# Side-chain replacements in a nanobody against a bacterial plasmid stabilization protein

The starting design is a 124-residue nanobody (VHH) modelled against a bacterial plasmid stabilization system protein. All structures and binding effects described here are computed predictions, not measurements.

Target: MKYQVKPIKPRLSEYLNRYNLFEKWEKAKNFLANDLSHPSLNFEKIILKSTVFYSFRIDKKYRGICVLNKGRMEIILFTNHYK

Starting design: QVQLQESGGGLVQTGGSLRLSCKASGRTEAINRMAWSRQAPGKQREFVASIRVFAPRAYYSGSVKGRFTVSRDNAKETVYLQMNDLKPEDSAVYYCAATIRYFELLRFTEIDYWGRGTQVTVSS

Structure prediction before any mutation:
Amino acid sequence: MKYQVKPIKPRLSEYLNRYNLFEKWEKAKNFLANDLSHPSLNFEKIILKSTVFYSFRIDKKYRGICVLNKGRMEIILFTNHYK
Amino acid sequence: QVQLQESGGGLVQTGGSLRLSCKASGRTEAINRMAWSRQAPGKQREFVASIRVFAPRAYYSGSVKGRFTVSRDNAKETVYLQMNDLKPEDSAVYYCAATIRYFELLRFTEIDYWGRGTQVTVSS
């Protein structure tokens, strides 16, 4: 499965900069574009406000949340939720 | 919101094979992963195998690795457990589970839904 990852919005870039996550994001983005099944991503379905979204790992503490639509992926949020 | 029905249990000889099925219904589009656990009399329920629904990847307990195979048929919303080289210690009630993972209030939580179980008995 391959998806075109849309450019992230400025607020998300600011988040990555604030927590020094750009290198880890670039690595995750490469896996998202080429191999959603890569173990380091832990790509999985989640429910947000009764709708199916997806989460993926950036590192041990940080995840991204995204939506998939017709071969495209939009990142909507980064979070450092414990667990 | 998710209902699970196991089938395929029964009596089998040591060294034999058995295939369990678990059909999911209800809000199946939200299922993140499906799993098998088992419980023998007087023992705690233990993990057997699981499979992720998206980009499938299987995981096994050490006691069954190499003998059991978990798989999923997305079109039928069904997960299977192929059990080969069965041993008396594999005798148990086998339970199917489905997990939905939520993200709310900046937190991840999980809810597991369980089937009623199917008995597997391995005779010597």

Numbering is sequential along each chain. CDR3 pairs its backbone with target I47 and lays F103 and F108 against the target's strands. CDR1 hydrogen-bonds to the backbone of target K45 and S50, while CDR2 sets F54 into a largely hydrophobic patch. Each design is built from and compared with the parent sequence, the best one at that point.

## 1. F103→M

Binder F103 lies against target I46, I65, L77 and T79, and its backbone bonds to I47. With methionine, predicted binding is reduced. No reliable complex emerges; a flexible chain may fill this surface less well than a ring.

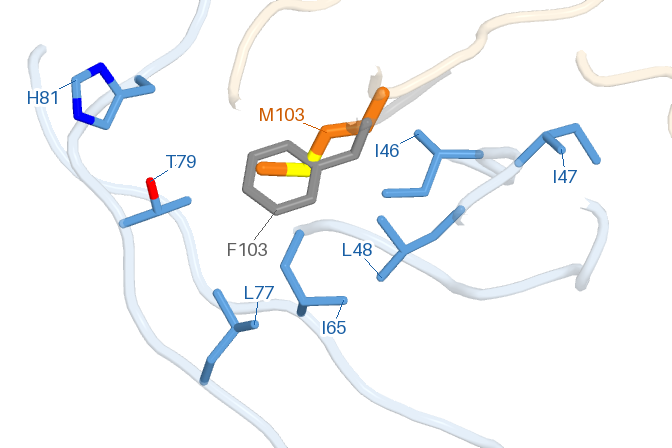
F103→M near target I46, I65, L77 and T79, with the old side chain gray, the new one orange and target residues blue. In every panel, a dashed line is a polar contact in that particular model; the discussion ignores those that don't recur across predictions.

## 2. F108→L

Binder F108 contacts target I46, S55, R63 and H81. Leucine is expected to reduce affinity. The binding mode becomes uncertain, perhaps because leucine lacks a flat face to offer the arginine and histidine.

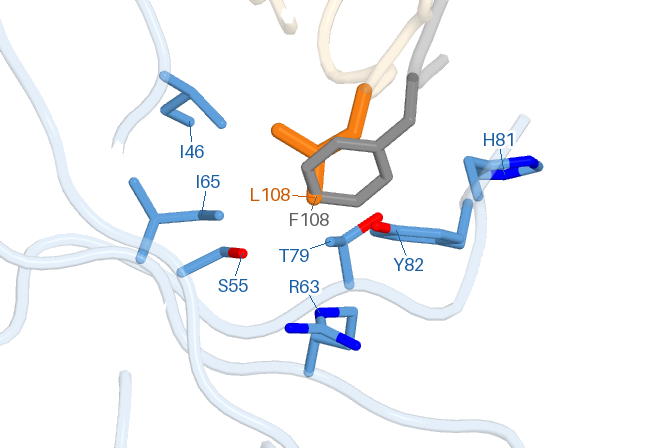
F108→L near target I46, S55, R63 and H81.

## 3. R57→Y

In CDR2, R57 rests against target P39. Predicted binding is reduced by tyrosine. The model cannot place this design reliably, and the original contact does not explain why.

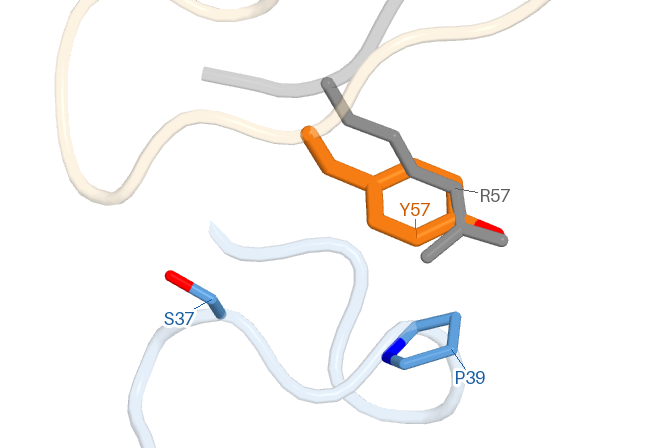
R57→Y near target S37 and P39.

## 4. A30→L/R107→T

Binder A30 touches target I47, whereas R107 has no consistent partner. The pair is expected to reduce affinity. Without a dependable structure, neither replacement can be singled out.

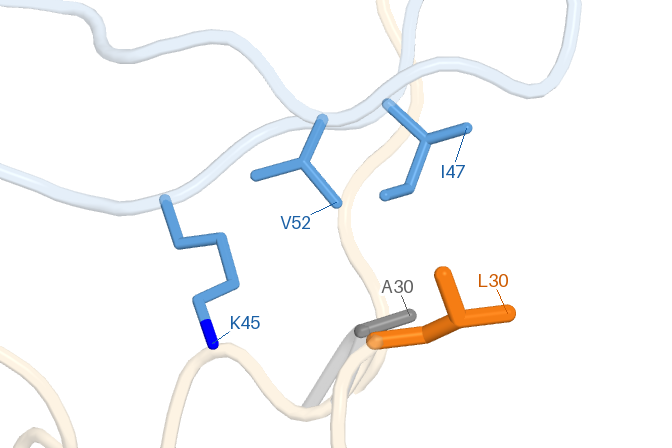
A30→L near target K45, I47 and V52.

## 5. N32→H/A55→W/R57→D

Binder N32 hydrogen-bonds to the backbone of target K45, A55 meets S37, and R57 meets P39. Predicted binding is reduced, and the placement is unresolved. A lost hydrogen bond, tryptophan's bulk or the charge reversal could each contribute.

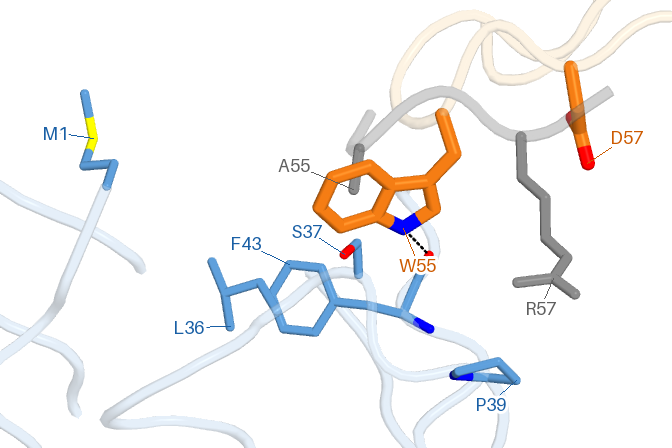
A55→W/R57→D near target L36, S37, P39 and F43.

## 6. I31→D/N32→D

Binder I31 grazes target K45, beside the bond from N32. The aspartates are expected to reduce affinity. No trustworthy arrangement results. Aspartate cannot donate asparagine's side-chain hydrogen bond and might be repelled by target E44.

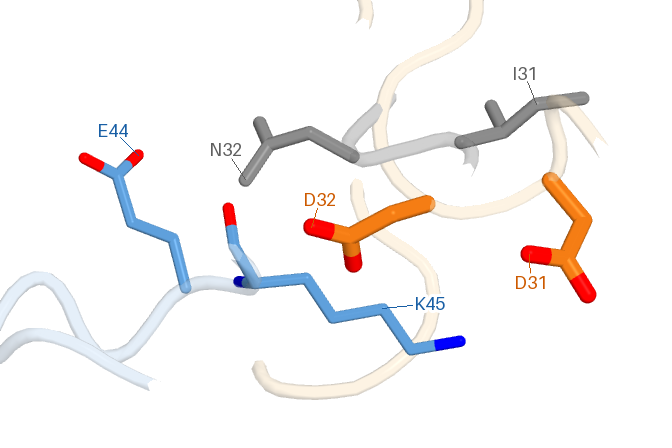
I31→D/N32→D, superimposed on the parent's pose, near target E44 and K45.

## 7. R52→L

Binder R52 hydrogen-bonds to the backbone of target F43. Predicted binding is essentially unchanged. Leucine only brushes F43, but binder F54 gains target K45 and binder A55 gains L36, possibly offsetting the lost bond. The parent sequence keeps R52.

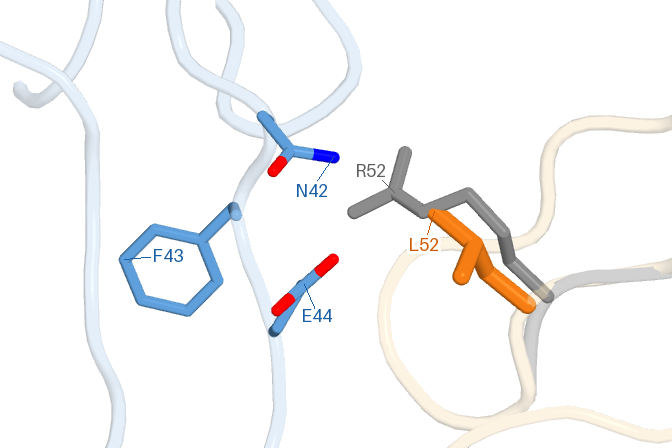
R52→L near target N42, F43 and E44.

## 8. L106→H

In CDR3, L106 makes marginal contact with target T79 and H81. Histidine improves predicted binding and enters the parent sequence. It has no persistent target partner, so the contacts leave the gain unexplained.

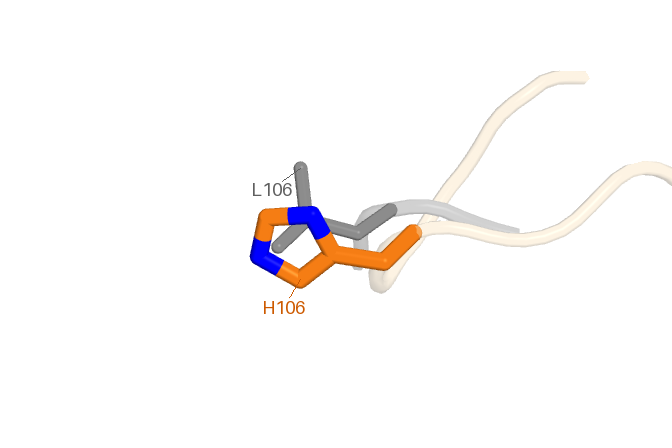
L106→H, with no target residue close enough to draw.

## 9. A55→P

Binder A55 sits against target S37. Proline is expected to enhance affinity greatly and is carried forward. It contacts target L36, S37 and F43, while binder F54 gains Y3. Its ring probably adds nonpolar surface and steadies CDR2 against this patch.

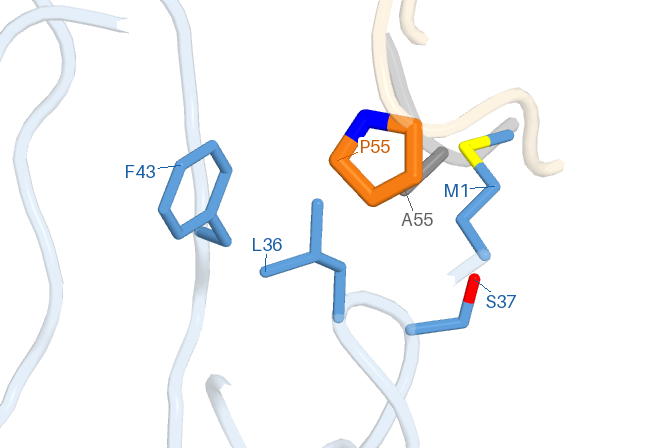
A55→P near target L36, S37 and F43.

## 10. E29→F/R101→K

Binder E29 bonds through its backbone to target K45. Binder R101 contacts target I46, bonds to the I47 backbone and forms a salt bridge with E44, close to the like-charged R63. Predicted binding is improved, and both replacements are kept.

K101 preserves these interactions, and F29 keeps the backbone bond while adding target V52. Binder F103 gains target L48, although binder R27 loses its bond to S50. The added nonpolar contact may help, but the replacements are not tested separately.

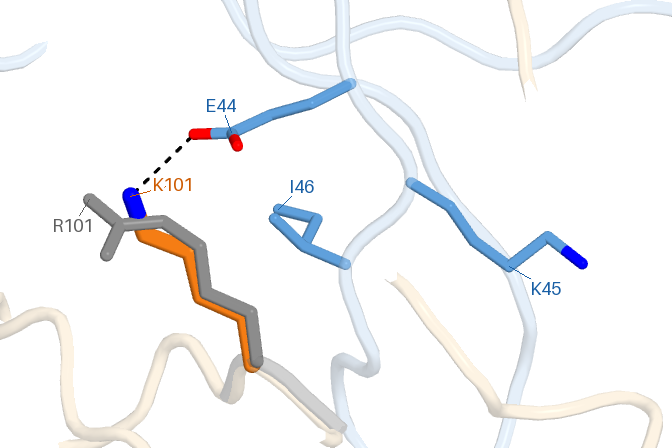
R101→K near target E44, K45 and I46.

## 11. F29→L/N32→S/Y102→E

Binder F29 covers target V52, N32 now bonds to both E44 and the K45 backbone, and Y102 lies against I47. The combination is expected to reduce affinity sharply. L29 loses V52, S32 touches K45 without those hydrogen bonds, and E102 puts a charge beside nonpolar I47. Any of these could be costly.

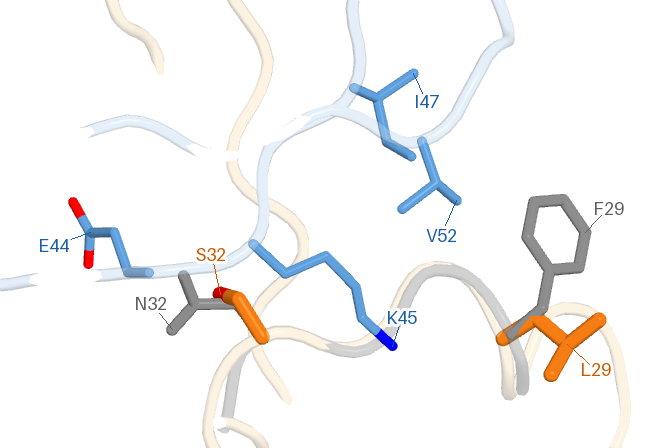
F29→L/N32→S near target E44, K45, I47 and V52.

## 12. I100→S

Binder I100 only skims target I47. With serine, predicted binding is greatly reduced, and no credible complex is obtained. So faint a contact hardly explains this; isoleucine may instead support the shape of CDR3.

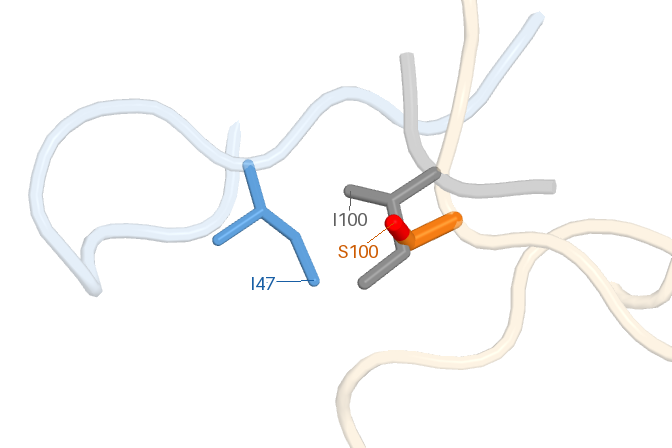
I100→S near target I47.

## 13. A30→L/F103→Y

Binder A30 touches target I47, and F103 contacts L48, I65, L77 and T79. Predicted binding stays about the same, and the parent sequence stands. L30 still meets I47. Y103 keeps the backbone pairing and gains a hydrogen bond to T79 but loses L48 and L77, possibly an even trade. Leucine at position 30, also present in design 4, thus appears tolerable in this setting.

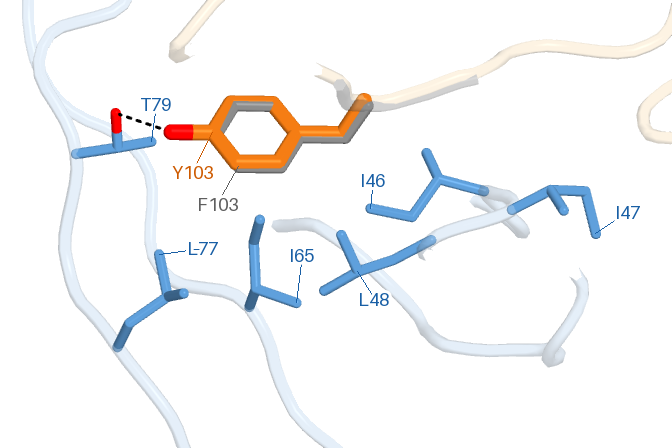
F103→Y near target L48, I65, L77 and T79.

## 14. F54→E

Binder F54 nestles among target L36, F43, Y54 and L68. Glutamate is expected to reduce affinity substantially. It hydrogen-bonds to target Y54 and still touches it, but gives up the other partners. Binder P55 also loses L36, and F103 loses L48. A polar bond probably cannot repay placing a charge in this hydrophobic patch.

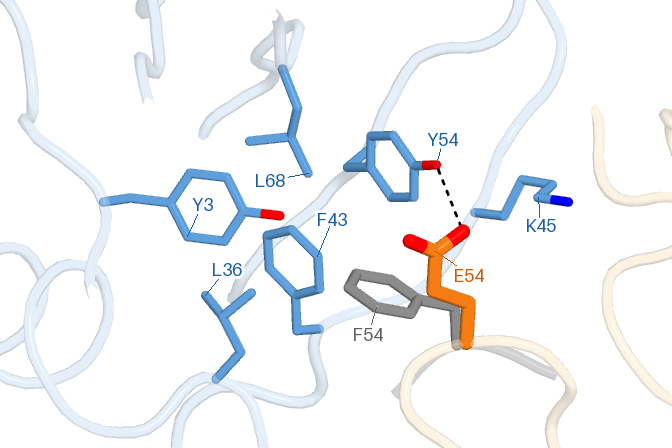
F54→E near target L36, F43, Y54 and L68.

## 15. F29→W/R52→Y/L105→G

Binder F29 contacts target V52, R52 now only grazes S37 and N42 through E44, and L105 has no stable partner. Predicted binding is improved, and all three replacements join the parent sequence.

W29 spans target I47 and V52, Y52 leans on E44, and G105 remains free of the target. Binder R57 gains a bond to the F43 backbone, and F108 reaches T79. Broader aromatic coverage is a plausible cause, though no single replacement can be credited.

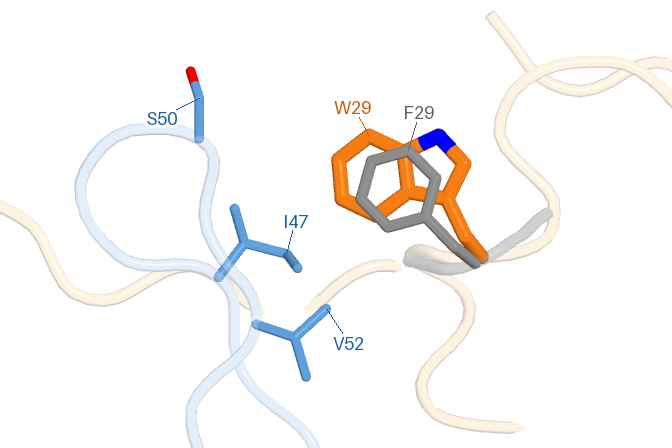
F29→W near target I47, S50 and V52.

## 16. F54→Q/Y102→I/F108→W

Binder F54 occupies the patch around target F43, Y102 meets I47, and F108 contacts I46, S55, R63, T79 and H81. Predicted binding is strongly reduced, leaving no well-defined complex. A polar residue at position 54 echoes design 14, but the other replacements may also contribute.

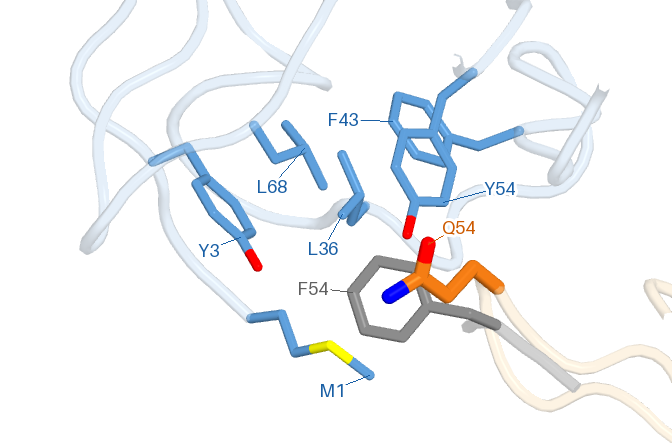
F54→Q, superimposed on the parent's pose, near target L36, F43, Y54 and L68.

## Final design and target preferences

Design 15 is the best overall, with a confidently modelled interface and predicted binding far above the start. It carries E29→W/R52→Y/A55→P/R101→K/L105→G/L106→H.

Final design: QVQLQESGGGLVQTGGSLRLSCKASGRTWAINRMAWSRQAPGKQREFVASIYVFPPRAYYSGSVKGRFTVSRDNAKETVYLQMNDLKPEDSAVYYCAATIKYFEGHRFTEIDYWGRGTQVTVSS

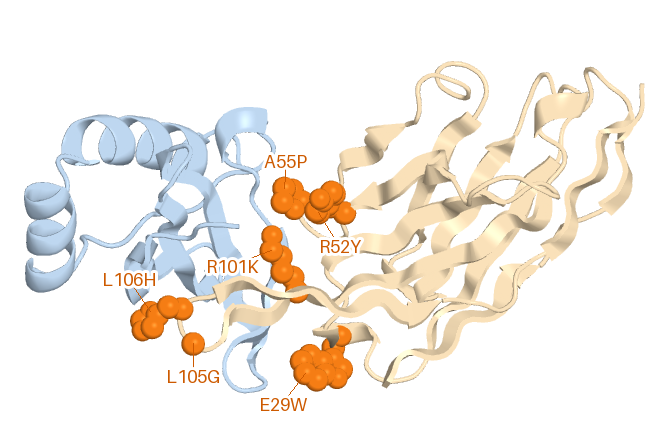
The final complex, with the target pale blue, the binder pale orange and side chains that differ from the start as orange spheres.

The predictions favor a binder that hydrogen-bonds along the target backbone at F43, K45 and I47 and covers the flanking surfaces with rings. In CDR2, they favor F54 with P55 against target L36 and F43. In CDR3, they favor an aromatic residue at 103 over target I65 and T79, and phenylalanine at 108 beside R63 and H81. In CDR1, a large aromatic at 29 reaches target V52, though its benefit is seen only in combinations.

The preferred sequence also keeps N32 as a hydrogen-bonding partner, a positive residue at 101 opposite target E44, and Y102 against I47. The models argue against polar residues at binder position 54, methionine at 103, leucine at 108 and tyrosine at 57. They also disfavor trading I100 for serine, even though it makes little direct contact.